# Designing a minibinder for an Acetobacteraceae peptidase domain protein

The target is a peptidase S24/S26A/S26B/S26C domain-containing protein from Acetobacteraceae.

Target sequence: MSVVDLLSCIETRLKEIGLSERKACLRAREINPNVGLDFVRDMRRRHHSPKADKLAALAQAINLPAETLLSALGDGDHHPALAPSPLTPVRVKGAVQAGAWHSAIEFPLLDQYTITSPANGQYAACPRYGLLVRGDSMNQMFPDGTVVEVVNFSDLGRKPQDGECVVAIRRDGVDMEATLKIVQLREDGSAYLWPRSTDPEWQTPIRLGSLDEAMRHYADFGDRSDGPDTEILALVVWAHQPVGKWAWK

Starting binder sequence: MTREEVLALFRRRANEVIDEFGFEEEEREIEFSEEPDSVRIKVRVRDHEVKLALPNELLDDIADELSGGGYSKDLDWAIDFVEDDVRDVAAAA

Modelled complex:
């Protein structure tokens, strides 16, 4: 009986935020790796009572109070101690640094780590991840050691808007450079990517002849032939800045 | 609009920004230098300096916009780049 109420609550929330069961479980695995990708389907098919730690991870992944789901499972007065968390984990997957060229943007898995961020309803339907700002390459906006949180435009389902801060990927053969830029949109479908750094010595906006083509990154690695040299990957939506005596200006 | 007229307008608007933050004329310097693919602009206020290279395509876009209606969003973005630096200098009391 309680499992039916629990499933109804989950399904309602997923519909509200436009998220599939599998994507919800994928996000929950970032919080608790023991959550299976079929966790919700297994509940429906098998009518298992789910473990509270997995259910709490799912609740957090879909931005619900854990007690909402735990209450739906239980009958009455047994559920308590879990307060809704105003916080969500965010995995720091890689770095941005002007002038640094790598074969991959992401850190090896052992070097990736999790930070805690405010829960943010505006982007609840999209996975967020972190990128570490290295060096002074973004220092007009983000000093060295800042972690920015980003949402890929492929997950966001829209194009950049004028003035948004984005992750730009430049390619040279198999090597990539990830940087942060501010997008200027133009009426003819082109754009400029503006730096916000004192490094390199001469700051040059990058012209994108077609915003739409810059948004069509990838393909598969090694498969890309004559696409644009510069692509827009993700929107910056939050930042965690270190504060210190010498950083105060 | 000519390239020279675009640069003269940039200089005027950059000076207006610097004036708005209260810096004196002897506290500033704006220099242009031509390169094959760009114009390099150096704006110094006191001991802080921003170095901006405007690609030829951007200068052409600015000129076209100004000819079309006396307003250029592209120019505003370039001026905003300078203003961010001047604001930081002014905040450093």
């Amino acid at each position: 009986m309680s499992v039916v109420d629990l499933l109804s609550c989950i399904e309602t929330r997923l519909k509200e935020i436009g998220l599939s069961e599998r994507k919800a479980c994928l996000r929950a695995r970032e919080i608790n790796p023991n959550v299976g990708l079929d966790f919700v389907r297994d509940m429906r098919r098998r009518h298992h009572s789910p473990k509270a730690d997995k259910l709490a991870a799912l609740a957090q992944a879909i931005n619900l109070p854990a007690e909402t789901l735990l209450s739906a499972l239980g009958d009455g007065d047994h559920h308590p101690a879990l307060a809704p968390s105003p916080l969500t984990p965010v995995r720091v997957k890689g770095a941005v640094q002007a002038g640094a060229w790598h074969s991959a943007i992401e850190f090896p898995l052992l070097d990736q780590y999790t930070i805690t961020s405010p829960a943010n309803g505006q982007y609840a339907a999209c996975p967020r991840y972190g990128l570490l700002v290295r060096g002074d390459s973004m220092n007009q906006m983000f000093p060295d050691g800042t972690v920015v949180e980003v949402v890929n435009f492929s997950d966001l389902g829209r194009k950049p808007q004028d003035g948004e801060c984005v992750v730009a990927i430049r390619r040279d053969g198999v090597d990539m450079e990830a940087t942060l830029k501010i997008v200027q949109l133009r009426e003819d479908g082109s754009a400029y990517l503006w730096p916000r750094s004192t490094d390199p010595e001469w700051q040059t906006p990058i012209r994108l002849g077609s915003l739409d083509e810059a948004m069509r990154h990838y393909a598969d690695f090694g498969d890309r032939s004559d696409g644009p040299d510069t692509e827009i990957l993700a929107l910056v939506v939050w930042a965690h800045q270190p504060v210190g005596k010498w950083a105060w200006k | 609009m000519t390239r020279e007229e675009v640069l003269a307008l940039f200089r005027r608007r950059a000076n207006e920004v610097i004036d708005e933050f209260g810096f004196e004329e002897e506290e500033r310097e704006i220099e242009f230098s031509e390169e094959p693919d760009s114009v390099r602009i150096k704006v110094r206020v006191r001991d802080h300096e921003v170095k901006l290279a405007l690609p030829n395509e951007l200068l052409d876009d600015i000129a076209d916009e100004l000819s079309g209606g006396g307003y250029s969003k592209d120019l505003d973005w370039a001026i905003d780049f300078v203003e961010d630096d001047v604001r930081d200098v002014a905040a450093a009391a």

Every structure and binding effect described here is a computational prediction, not a measurement.

## Helix 3 and its neighbors

Binder A78, on helix 3, packs against target W194. Is the A78D mutant a poorer binder than the baseline, the best design so far?

Result: Yes, it is predicted to be far poorer. No reliable binding arrangement emerges. Aspartate probably fits badly because it presses a charge against an aromatic ring.

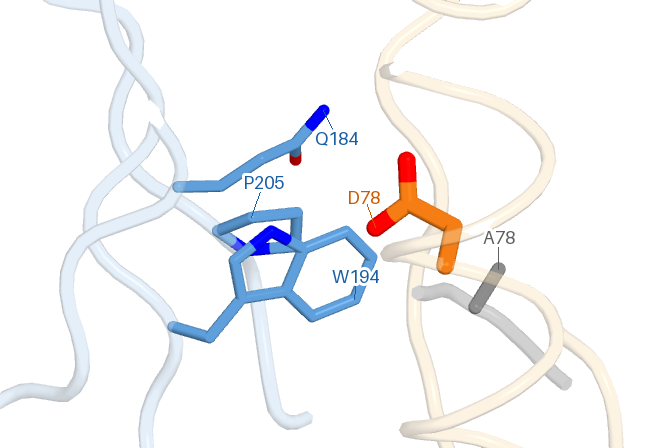
A78D on the baseline pose near target Q184, W194 and P205, with the old side chain gray, the new one orange and target residues blue. Dashes in these pictures mark polar contacts in a single prediction; the text counts only contacts that most of the models share.

Binder D61, on helix 2, forms salt bridges with target R186 and R207 and a hydrogen bond with Y192. Binder W77 lies against target G163, I182, V183, Q184 and W194. Does D61F+W77L reduce affinity?

Result: Yes, predicted affinity drops sharply. F61 keeps only packing on target R186, and L77 reaches only W194. Despite some new packing elsewhere, losing both charge pairing and a broad ring is probably costly, though the two effects cannot be separated.

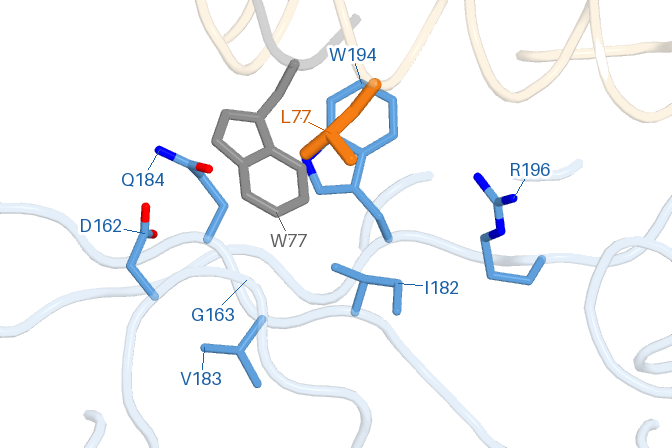
W77L beside target residues including I182, Q184 and W194.

Binder D85 and A91, on helix 3, make no lasting contact with the target. Does D85N+A91R retain, exceed or fall short of the baseline's binding?

Result: It exceeds it in the prediction and becomes the baseline. N85 only grazes target Q140, and R91 finds no steady partner. The contacts do not explain the gain, and neither mutation can be credited alone.

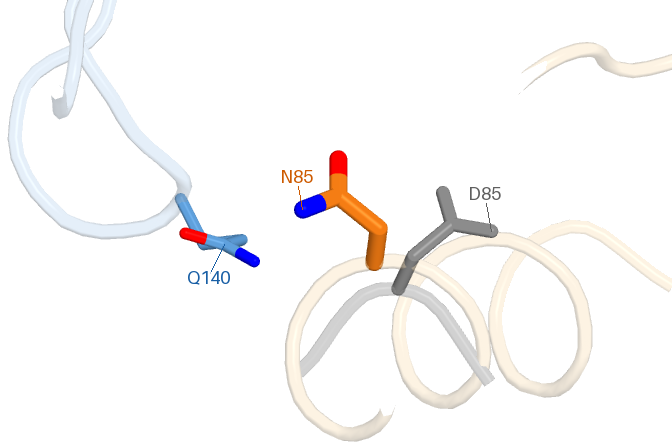
D85N near target Q140.

The backbone of binder A53, on strand 4, hydrogen-bonds to that of target Q203, while binder W77 covers the target patch from I182 to W194 described above. Does A53L+W77F make a weaker binder?

Result: Yes, a much weaker one is predicted, with no dependable pose. Leucine may crowd the backbone pairing, phenylalanine may cover too little surface, or both.

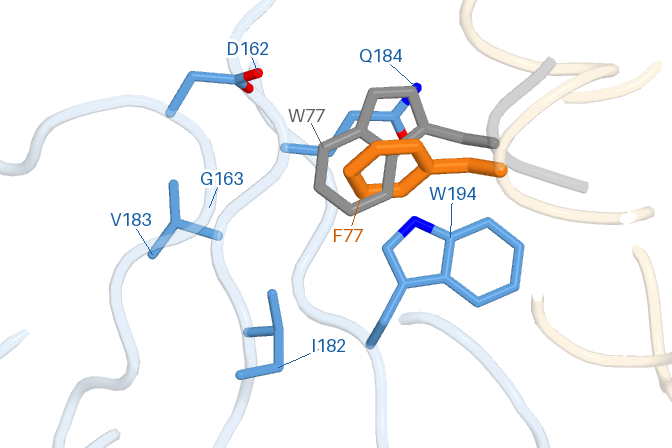
W77F with target residues including I182, Q184 and W194.

W77Y alone puts a smaller, hydroxyl-bearing ring where the binder's tryptophan meets target G163, I182, V183, Q184 and W194. Is this mutant a poorer binder than the baseline?

Result: Yes, it is modelled as poorer. Y77 packs on target D162, I182, Q184 and W194, and hydrogen-bonds to D162 and the backbones of G163 and V183. Binder L54 gains contact with target W194, but binder F81 loses it. The new hydrogen bonds apparently cannot replace the fit of tryptophan's larger ring.

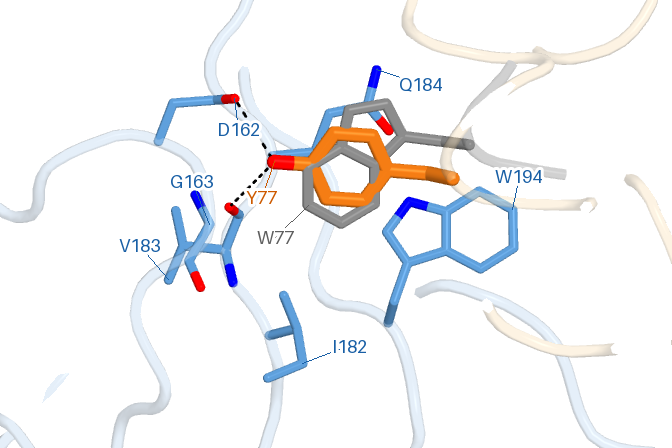
W77Y among target D162, G163, I182, V183, Q184 and W194.

## Strand 3 and the polar rim

Binder K42, on strand 3, rests against target W202. Does K42P reduce affinity?

Result: No, predicted affinity increases, and K42P joins D85N+A91R in the baseline. P42 still touches target W202, but the binder shifts. Its L52 now packs on target Q203, while its K51 loses a hydrogen bond to the backbone of target P200. Proline often disrupts strands, yet here its compact, nonpolar ring may suit the tryptophan and favor the new seating.

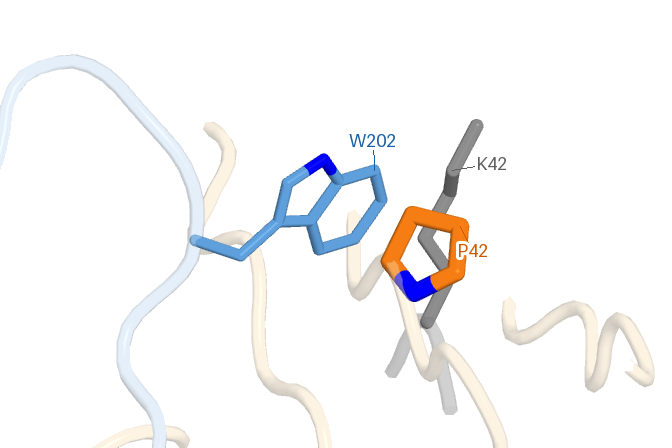
K42P next to target W202.

Binder D88, on helix 3, has no consistent target partner. Does D88T retain, exceed or fall short of the baseline's binding?

Result: It roughly retains the predicted binding, and the baseline stays. T88 packs on target Q140 and T198, while binder L52 loses target Q203. These changes may cancel, or both may matter little.

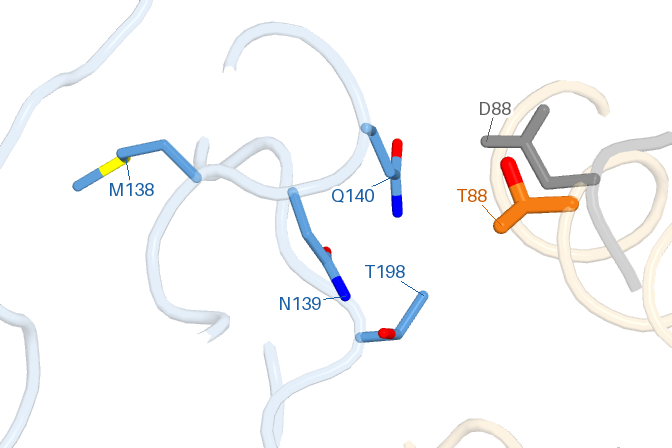
D88T near target M138, N139, Q140 and T198.

Binder K73, on helix 3, forms a salt bridge with target D162 and a hydrogen bond to the backbone of target L185. Does K73Q make a weaker binder?

Result: No, computed binding is about the same, and the baseline keeps K73. Q73 gives up the salt bridge but preserves the bond to target L185, and it packs on and hydrogen-bonds to Q184. A long hydrogen-bond donor seems sufficient here, even without a charge.

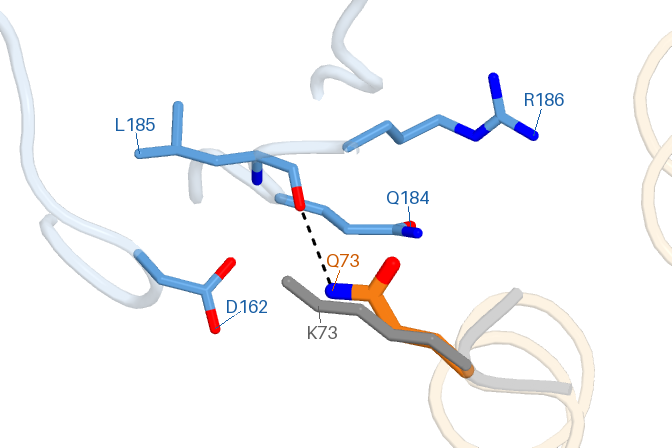
K73Q with target D162, Q184, L185 and R186.

## Helices 2 and 3 and strand 4

Binder E65, on helix 2, forms a salt bridge with target R186. In the current baseline, binder W77 contacts target I182, V183, Q184 and W194. Is the E65D+W77L mutant a poorer binder?

Result: Yes, it is predicted to be poorer. The pose moves, D65 scarcely reaches target R186, and L77 touches only Q184 and W194. Both replacements may be too small to reach their partners fully, though their shares of the loss are unknown.

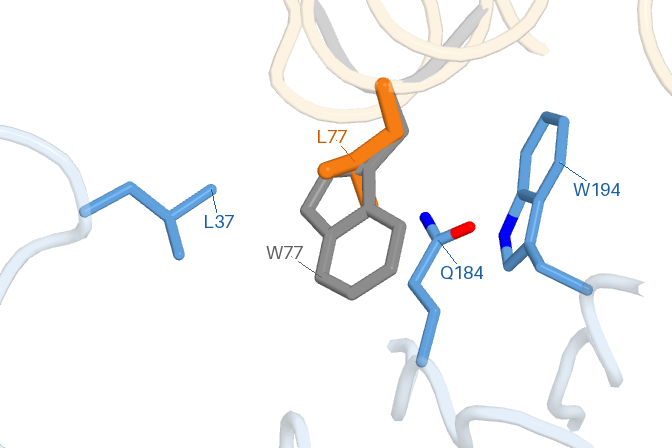
W77L near target L37, Q184 and W194, with the old binder laid onto the new pose.

On strand 4, binder E49 makes no steady target contact, while binder P55 sits against target P205. Does E49D+P55L reduce affinity?

Result: Yes, computed affinity falls steeply, and no trustworthy complex is found. P55L is the likelier cause, since it puts a larger side chain and a freer backbone at a contact point, but E49D cannot be excluded.

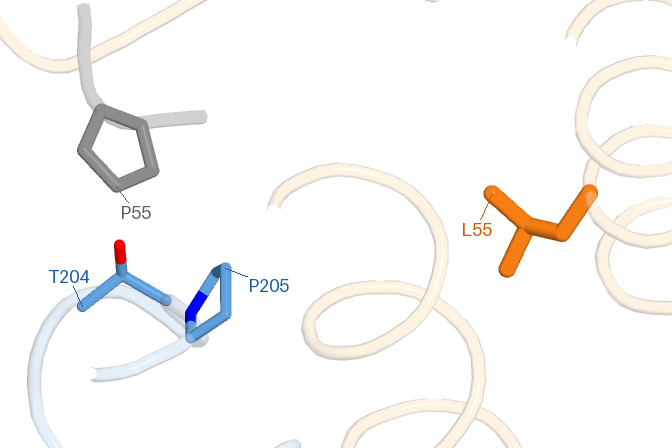
P55L on the baseline pose, beside target T204 and P205.

Binder V89 and R91, near the end of helix 3, do not engage the target. Does V89A+R91P retain, exceed or fall short of the baseline's binding?

Result: It retains about the same predicted binding and is not carried forward. Neither new residue engages the target, and binder L52 loses target Q203. This end of the helix seems tolerant, and the earlier gain may not depend on arginine at 91.

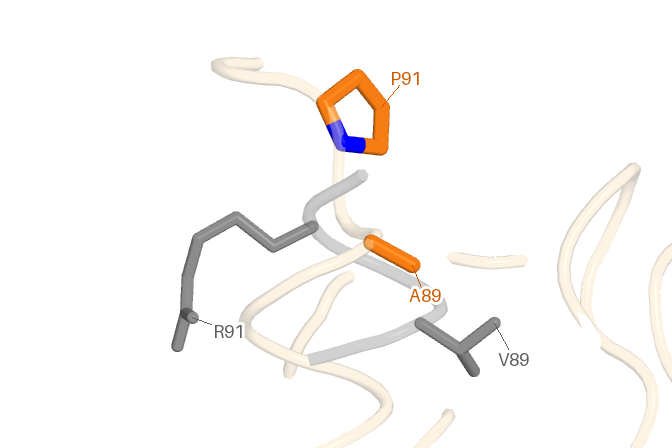
V89A and R91P, with the old binder laid onto the new pose and no target residue close enough to draw.

Binder K73 bonds to target D162 and L185, and one helical turn away W77 packs on target I182, V183, Q184 and W194. Does K73L+W77L make a weaker binder?

Result: Yes, it is expected to be much weaker. The binder shifts, L73 only brushes target Q184, and L77 keeps just Q184 and W194. New contacts elsewhere, including binder F81 on target P205, do not compensate. Unlike glutamine, leucine at 73 has no side-chain hydrogen-bond donor, which plausibly compounds the loss of tryptophan.

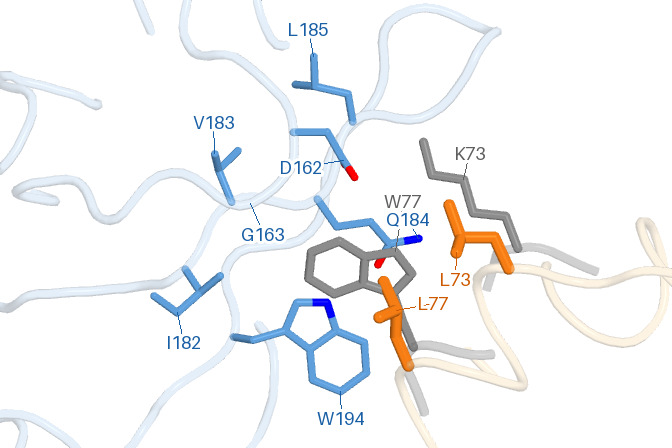
K73L and W77L with target residues including D162, Q184, L185 and W194.

Binder P55 packs on target P205, while binder D88 has no steady partner. Is the P55F+D88E mutant a poorer binder than the baseline?

Result: Yes, it is modelled as far poorer, without a credible pose. Position 88 tolerates threonine, and both mutants replacing P55 fare badly, so suspicion falls on the bulky phenylalanine. Neither P55 mutation is tested alone, however.

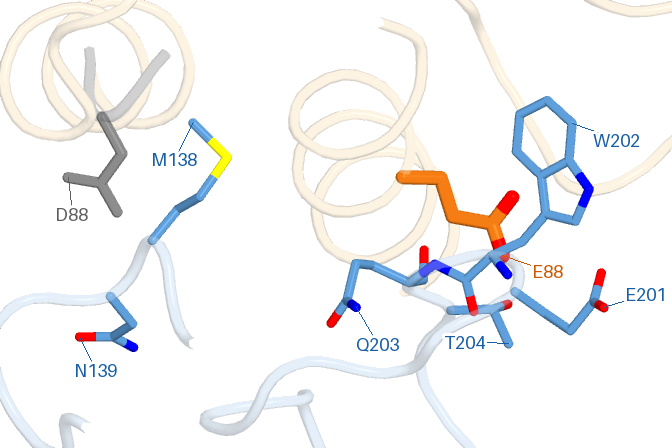
D88E on the baseline pose, with target residues including M138, N139 and W202.

Binder D74, on helix 3, hydrogen-bonds to target Q184 and forms a salt bridge with target R186. Does D74F reduce affinity?

Result: Yes, predicted affinity decreases greatly. F74 packs on target Q184, R186 and Y192, but the polar bonds vanish and the binder moves. Its D61 loses the salt bridge to target R207, and its E65 the one to R186. The ring appears to disrupt a whole network of charges.

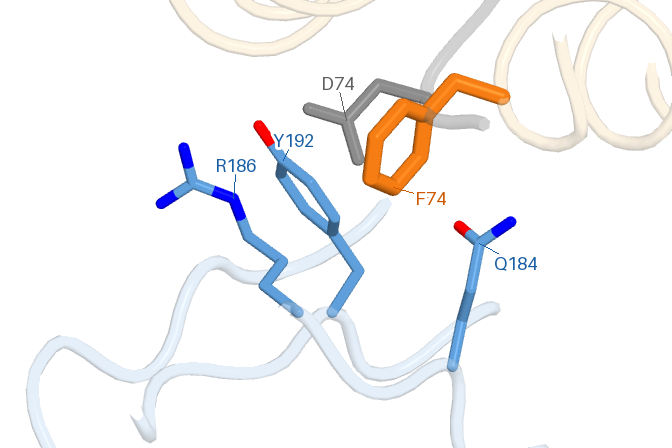
D74F against target Q184, R186 and Y192.

## What the target favors

The best design overall is K42P+D85N+A91R, predicted to bind better than the starting design through a confidently modelled interface.

Final binder sequence: MTREEVLALFRRRANEVIDEFGFEEEEREIEFSEEPDSVRIPVRVRDHEVKLALPNELLDDIADELSGGGYSKDLDWAIDFVEDNVRDVARAA

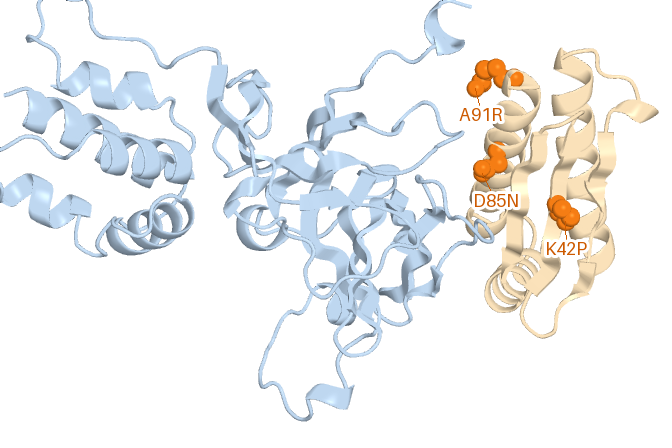
The final complex, with the target pale blue, the binder pale orange and side chains that differ from the start as orange spheres.

The predictions favor a nonpolar center around target W194, with tryptophan at binder position 77 and small, uncharged alanine at 78. Binder L58 and F81 also pack there, though neither is varied. Every mutant replacing W77 fares worse, but only tyrosine is tested alone.

Around target R186 and R207, they favor acidic binder residues: D74 most clearly, with D61 and E65 supported by double mutants. Binder position 73 accepts lysine or glutamine, both able to bond to the backbone of target L185.

Along the target loop from W202 to P205, they favor proline at binder position 42 and, less certainly, compact A53 and P55, with binder K51 and A53 pairing with the backbone of target Q203. Binder positions 88, 89 and 91 appear more forgiving.

The changes to avoid are a charge at binder position 78, a smaller side chain at 77, hydrophobic replacements for the acids facing target R186, and probably extra bulk at binder positions 53 and 55.